# Designing an antibody Fv against a CheY-like receiver

The target comes from a Thermodesulfobacteriota response regulator containing CheY-like receiver, AAA-type ATPase and DNA-binding domains: MSARTILIIEDEMHMRRFLGTLFEMAGFEPLLARNGEEGIKAARTRKPGIILLDMMMPRQGGLVTYRQLKTEPDLAAIPVVVLSGVPRDTALHALPMLSAIHGFPLSEPEAYLEKPPKPDELVPLIERIMLERDAARAGNNTLPAP

Our starting antibody Fv: VH: DVQLQESGPSLVKPSQTLSLTCSVTGDSITRHFYSWIRKFPGNRLEYMGYVSSSGSTYYNPSLKSRISITRDTSKNQYYLDLNSVTTEDTATYYCANGTGRYWGQGTLVTVSA VL: DIVLTQSPATLSVTPGNSVSLSCRASQSVSDNLHWYQQKSHESPRLLIKFASERLSGIPSRFSGSGSGTDFTLSINSVETEDFGMYFCQQKISDPTTFGGGTKLEIK

Modelled complex:
């Protein structure tokens, strides 16, 4: 798993390429996927440190992709941040419905952000989530205090 | 602006270790991925590997048993060691940042008895 | 490994004419396809990132298109300084790979 690799799953070309440039400038290695199928394939091969997922993909593709990311054992630990063009309440209601239909609980995403995201909020949020995850995974290693 | 410069020997004997240094100025090597790429005679480019902003490494599987990429953040330098070289390792070696925007000038390394 | 096939291998053109260079991937790379120029005795120069995003300082006569498996670099009204090698690179899968290159030469 590459600590500075971010997978961006976004079907709208201009937003996808904008986000790619944004994170490249912030020192990440961005990977771009046009849809859930490409996203899952990239996640399997590259094991990114974090995933930025557009919930507004056609045919409920965002929700389906989220479910697959969180139910596939090798991918479930990768934090997911959701971008949404729908109100936060709508997005939050969809996850419990998928959990109920599927018969298994799905964990909540690490964050929800409405589109268009503000770059000066999105990048620090992504960095904080990755730092918190890295600290949690290393919690038994007697890290020196700063 | 960011500048990268390769340094090291231009001639290495077979079975020896090829060792190169990339010196980076104008930015900290802890801010981006930094890579080694080589170009063989005949214009074929091969990506060799990188060191990440956190110090993690990736190596091309074709080189995995022979390659090491390290860094010294206090000197803002990163290094390539390629063990057990043969004449097939003769190439121009480049260091580059992870985006591919900044490349060193390249250094030709010839492996010859 | 993802194979990038560039065609043609050599493209002869009179300055002022336009050309298109092809890069085909053995499997989808989505938008993760980048174009480089390398002139004789120089380092590679990144022209286009993410299939179509021209870097600052690259002349507008360069443009990129495509997504998935088929990509094109277009040079509108080729100038004498444009002659050299052009490489595509994918960065979706490790190892990152380059195409075999297209040589752009004066007719």

The site spans helical target residues such as R16, R17, E24, E38 and R46, the strand from E29 to A33, and nearby loops. The light chain makes most of the starting contacts, while the heavy chain meets target R4, E24, G27 and E29. Numbering runs sequentially along each chain.

Every structure and binding outcome we discuss is computed rather than measured. We compare each design with the best so far, which we call the parent sequence.

1. With light-chain S28I/S30T, predicted affinity for the target falls. In the parent sequence, both CDR-L1 serines hydrogen-bond to target E38, and light-chain S30 also bonds to the backbone of target L32. The variant cannot be placed reliably, so we can only infer that branched side chains disturb this network. We keep the serines.

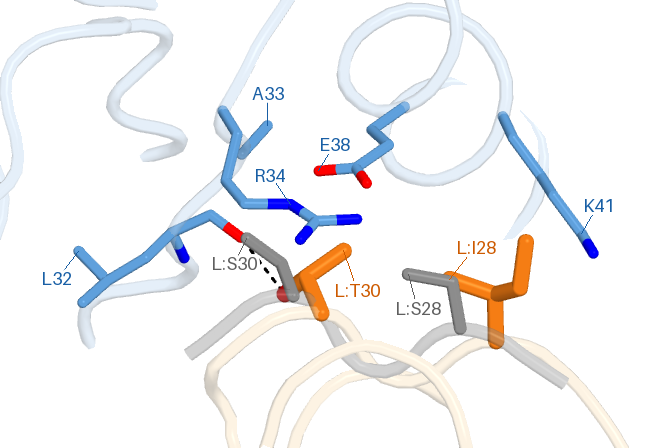
Light-chain S28I/S30T beside target L32, R34 and E38, with old side chains gray, new ones orange and target residues blue. Throughout, dashed lines are the polar contacts of just the one model drawn; the discussion ignores those that don't recur across predictions.

2. Here's what light-chain A51V/I92F/S93E does to this binder: it raises predicted affinity. The valine rests against target R17, which the alanine only grazes. The phenylalanine keeps the contact with target A42 and the backbone hydrogen bond to target R46, but gives up target L31. The glutamate, like the serine, hardly reaches that arginine. Elsewhere, light-chain K91 gains a salt bridge to target E24. Closer packing may help, though we cannot credit any single mutation. All three go forward.

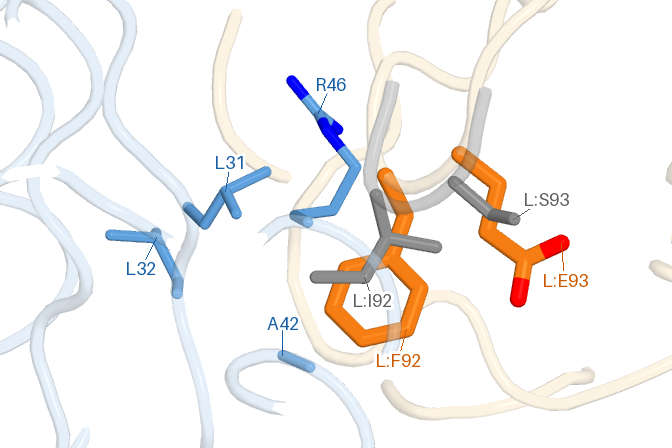
Light-chain I92F/S93E beside target L31, A42 and R46.

3. Owing to heavy-chain F33L and light-chain D31H, the complex is predicted to weaken sharply. The parent's phenylalanine lies against target E29, and its aspartate forms salt bridges with target R16 and R17. We have no trustworthy structure for the variant, but a mostly neutral histidine is probably a poor partner for those arginines. The parent sequence stands.

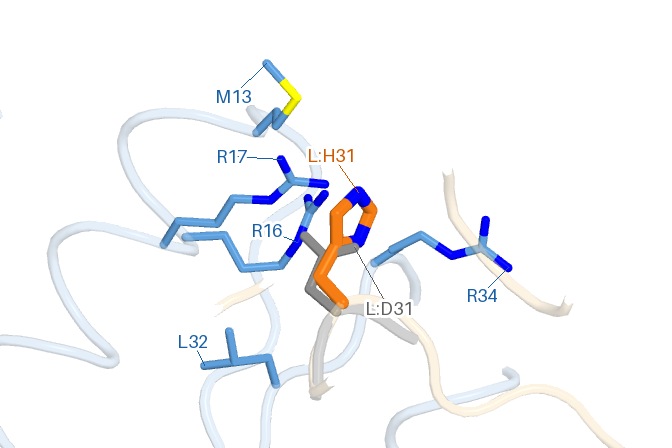
Light-chain D31H, overlaid on the parent's pose, near target R16, R17 and L32.

4. Relative to the parent sequence, heavy-chain S53N with light-chain D31W/K49N makes the modelled interaction far weaker. The original serine only skims the target, whereas the light-chain mutations remove the charges paired with target R16, R17 and E24. That loss is a plausible cause, although the variant's binding geometry is uncertain. We keep none of them.

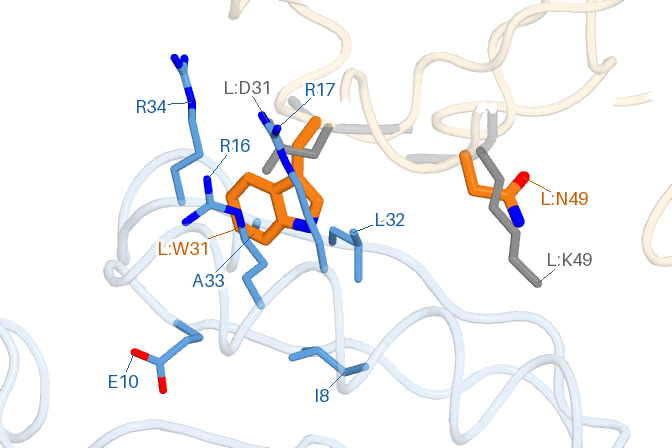
Light-chain D31W/K49N, overlaid on the parent's pose, with target R16, R17, L32 and R34.

5. Carrying light-chain T96K, the modelled complex appears far more stable than the parent's. The threonine, in CDR-L3, has no consistent target contact. Lysine is longer and positively charged, and reaches target E29 to form a salt bridge. It also approaches the like charge of target R46, and light-chain K91 loses its bridge to target E24, but the new pairing seems to outweigh both. This becomes the parent sequence.

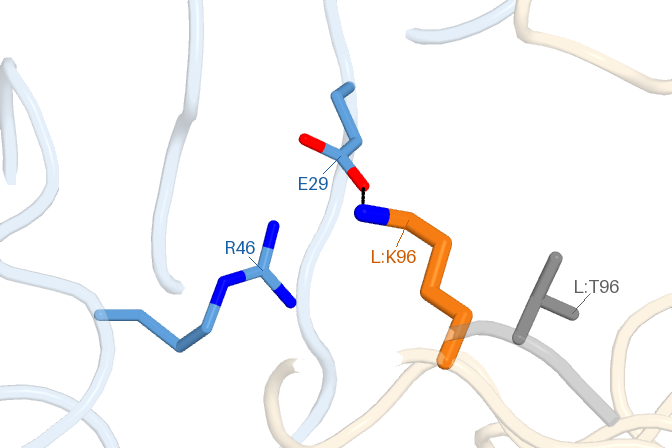
Light-chain T96K with target E29 and R46.

6. With light-chain N32S, computed affinity falls. The CDR-L1 asparagine sits against target L32 and hydrogen-bonds to its backbone. Serine scarcely touches that residue, presumably because it is too short to reach the strand. We retain the asparagine.

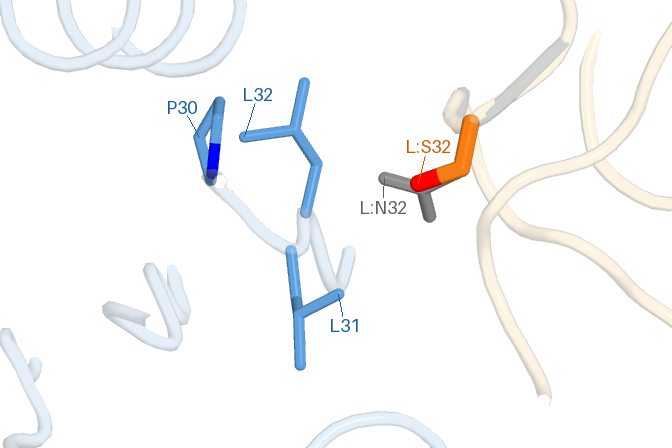
Light-chain N32S beside target P30, L31 and L32.

7. Here's what heavy-chain F33Y does: it leaves predicted affinity about the same. The CDR-H1 phenylalanine contacts target A3, R4 and E29. Tyrosine stays against the glutamate and adds a hydrogen bond to it, but loses the other packing, which looks like an even trade. The parent sequence is unchanged.

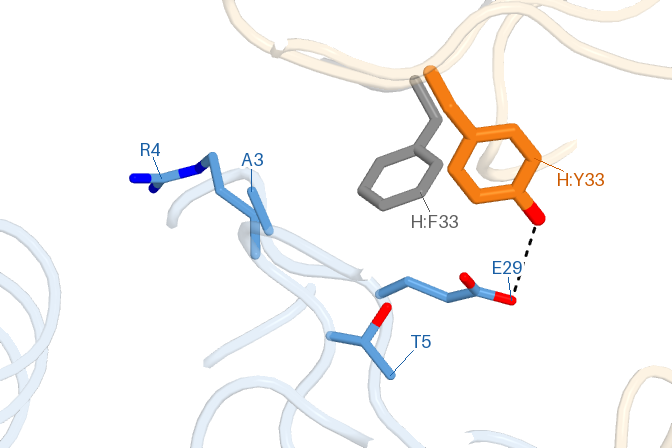
Heavy-chain F33Y beside target A3, R4 and E29.

8. Owing to heavy-chain F33Q and light-chain S52Y, the modelled complex weakens greatly. Glutamine hydrogen-bonds to target E29 but lacks the ring's packing. In CDR-L2, tyrosine exchanges the serine's hydrogen bond to target R17 for contact with target M13, and light-chain D31 loses its salt bridge to that same arginine. Either mutation could be responsible, and we discard both.

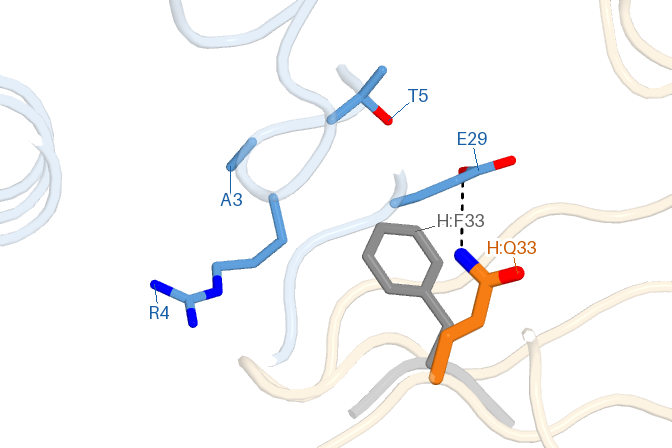
Heavy-chain F33Q beside target A3, R4 and E29.

9. Relative to the parent sequence, heavy-chain F33Y with light-chain N32Y/F50G makes the predicted interaction much weaker. No dependable pose emerges. Since the heavy-chain mutation is about neutral alone, suspicion falls on the light chain. There, a bulky ring replaces the asparagine bonded to target L32, and glycine removes a ring covering target G20, P30 and L32. Nothing goes forward.

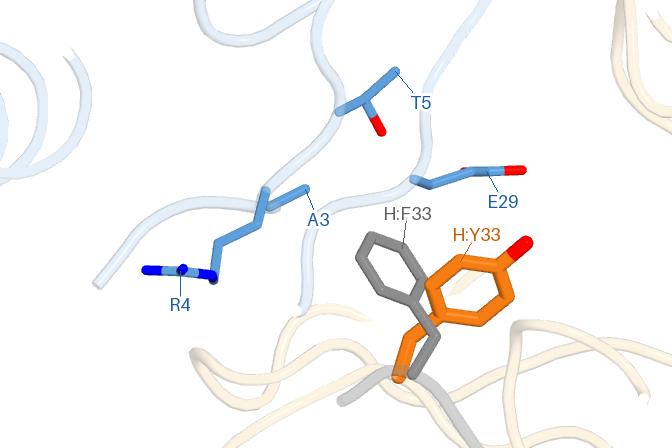
Heavy-chain F33Y, overlaid on the parent's pose, near target A3, R4 and E29.

10. Carrying heavy-chain T99S and light-chain E93S/K96T, the computed complex appears much less stable. The heavy-chain serine still meets target E24, as the threonine does. The light-chain mutations restore starting residues, removing the glutamate's salt bridge to target K41, present in this parent, and the lysine's to target E29. Design 5 suggests that losing the lysine matters considerably. We stay with the parent sequence.

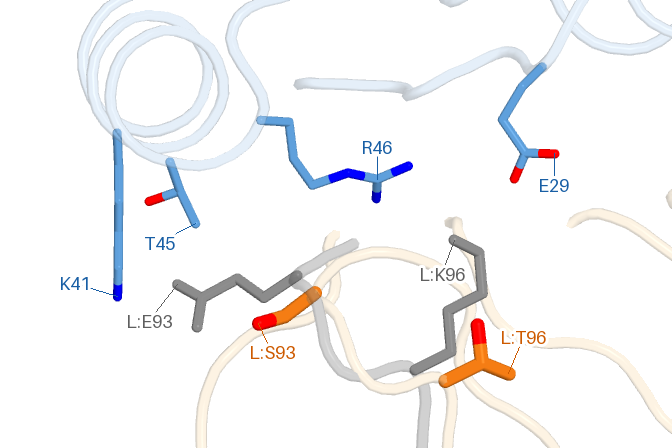
Light-chain E93S/K96T with target E29, K41 and R46.

11. With light-chain N32D/F50G/D94H, predicted affinity falls steeply. The new aspartate misses the asparagine's hydrogen bond to the target L32 backbone, and glycine cannot cover target G20, P30 and L32. Histidine still contacts target R46, but with a hydrogen bond in place of a salt bridge. New heavy-chain bonds to target G27 and E29 apparently cannot compensate, and we set this design aside.

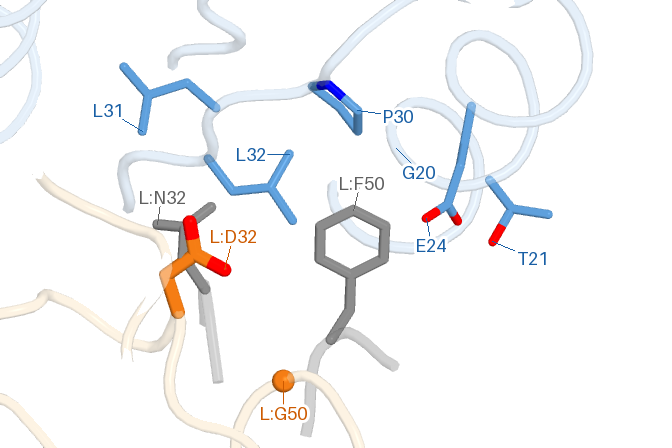
Light-chain N32D/F50G beside target G20, P30, L31 and L32.

12. Here's what light-chain K96H does: it lowers expected affinity. Histidine only brushes target E29 and R46, so the salt bridge disappears. As with threonine here, the likely shortcomings are reach and a dependable positive charge. The lysine stays.

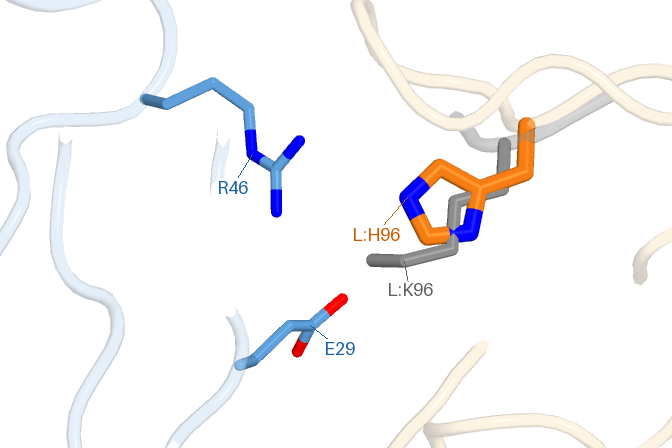
Light-chain K96H with target E29 and R46.

13. Owing to light-chain S30F, the complex is predicted to weaken severely. The ring settles against target E38, K41 and A42, but sacrifices the serine's hydrogen bonds to target E38 and the L32 backbone. Next door, light-chain D31 loses its bridge to target R17, and both it and light-chain N32 lose packing against target L32. Bulk here seems to unseat the loop, so we keep the serine.

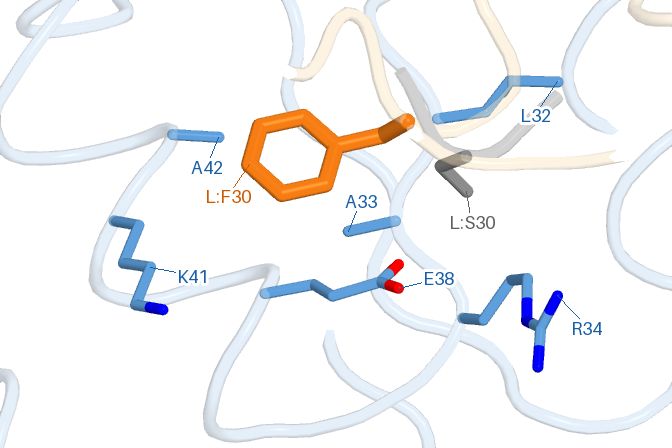
Light-chain S30F beside target L32, E38, K41 and A42.

14. Relative to the parent sequence, heavy-chain S54I makes the predicted interaction neither clearly stronger nor weaker. The CDR-H2 serine hydrogen-bonds to the backbone of target S2, while isoleucine just grazes target M1 and A3. A bond so near the target's terminus may contribute little. We leave the parent sequence alone.

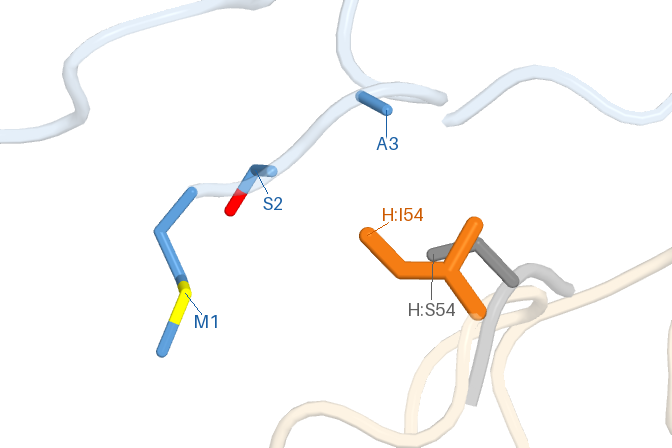
Heavy-chain S54I beside target M1, S2 and A3.

15. Carrying heavy-chain T57I and light-chain E53L, the modelled complex appears more stable than the parent's. Neither residue at the heavy-chain position holds a lasting target contact. The leucine lies against target R17, as the glutamate does. Nearby, the light-chain F50 backbone gains a hydrogen bond to that arginine, and light-chain K49 regains contact with target T21. CDR-L2 may sit better, but the contacts don't settle which mutation helps. Both enter the parent sequence.

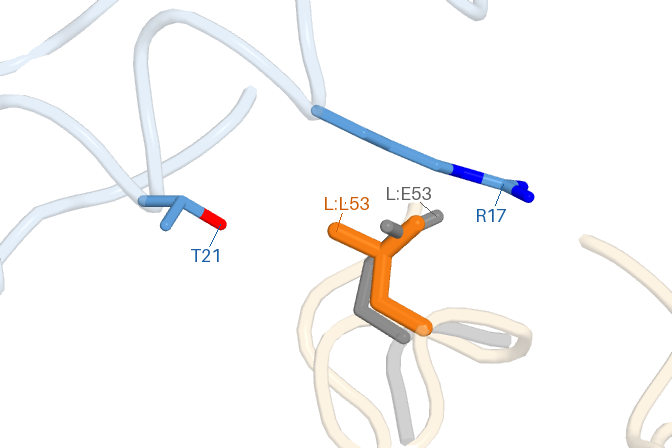
Light-chain E53L beside target R17 and T21.

16. With light-chain N32S in this new parent sequence, predicted affinity falls. As in design 6, serine loses the packing and backbone hydrogen bond at target L32, and this time light-chain D31 loses its packing there too. Seeing the same outcome in two backgrounds supports a need for asparagine's reach, and we retain it.

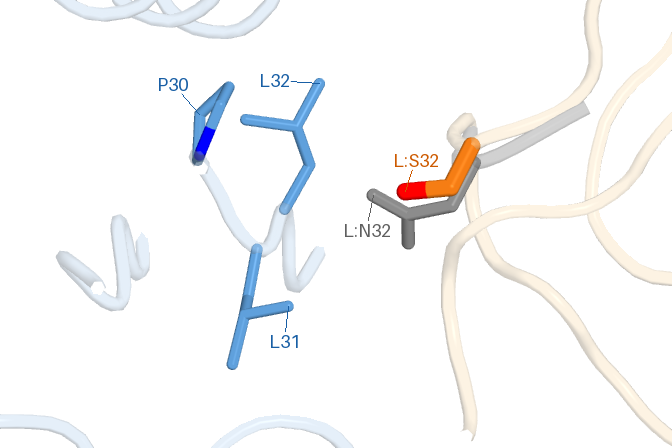
Light-chain N32S with target P30, L31 and L32.

17. Here's what light-chain S30D/D31A does: it greatly lowers computed affinity. In effect, the negative charge moves one position along the loop. Alanine gives up the salt bridges to target R16 and R17. The new aspartate bonds to the backbone of target R34 instead of L32, and sits near target E38, which probably repels it. We adopt neither mutation.

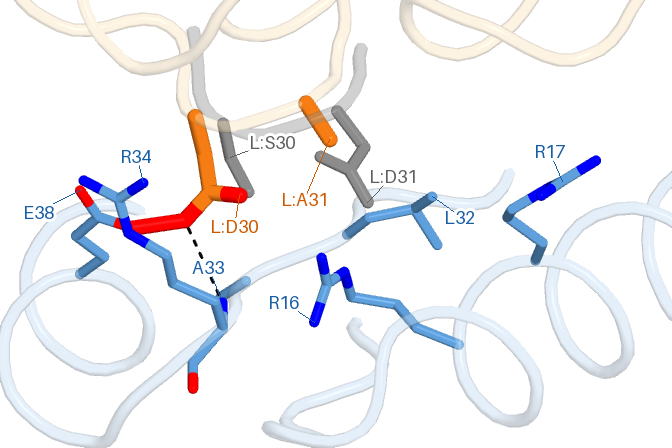
Light-chain S30D/D31A beside target R16, R17, L32, R34 and E38.

Our best overall is design 15, predicted to bind far better than the start, with a confidently modelled interface. It carries heavy-chain T57I and light-chain A51V/E53L/I92F/S93E/T96K.

Here is its sequence: VH: DVQLQESGPSLVKPSQTLSLTCSVTGDSITRHFYSWIRKFPGNRLEYMGYVSSSGSIYYNPSLKSRISITRDTSKNQYYLDLNSVTTEDTATYYCANGTGRYWGQGTLVTVSA VL: DIVLTQSPATLSVTPGNSVSLSCRASQSVSDNLHWYQQKSHESPRLLIKFVSLRLSGIPSRFSGSGSGTDFTLSINSVETEDFGMYFCQQKFEDPKTFGGGTKLEIK

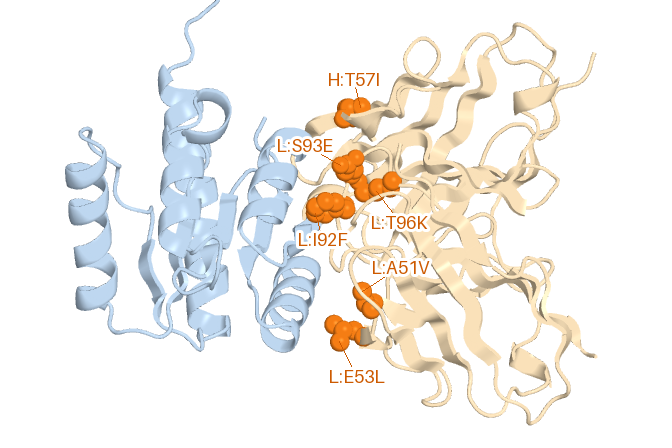
The whole final complex, with the target pale blue, the binder pale orange and side chains that differ from the start as orange spheres.

So what does this target want? The single mutations speak most clearly. The predictions favor a long, positive lysine at light-chain 96 for target E29, a small, polar serine at light-chain 30 for target E38 and the L32 backbone, and asparagine at light-chain 32 to reach that same backbone.

With less certainty, because these mutations come in groups, they favor complementary charges: light-chain D31 for target R16 and R17, light-chain K49 for target E24, and light-chain D94 for target R46. They also favor aromatic rings at light-chain 50 and heavy-chain 33, and are compatible with nonpolar packing at light-chain 51, 53 and 92.

The predictions discourage crowding CDR-L1 with bulky side chains, placing an acid beside target E38, and giving up the central salt bridges or the hydrogen bonds to the target's strand, even in exchange for new contacts elsewhere.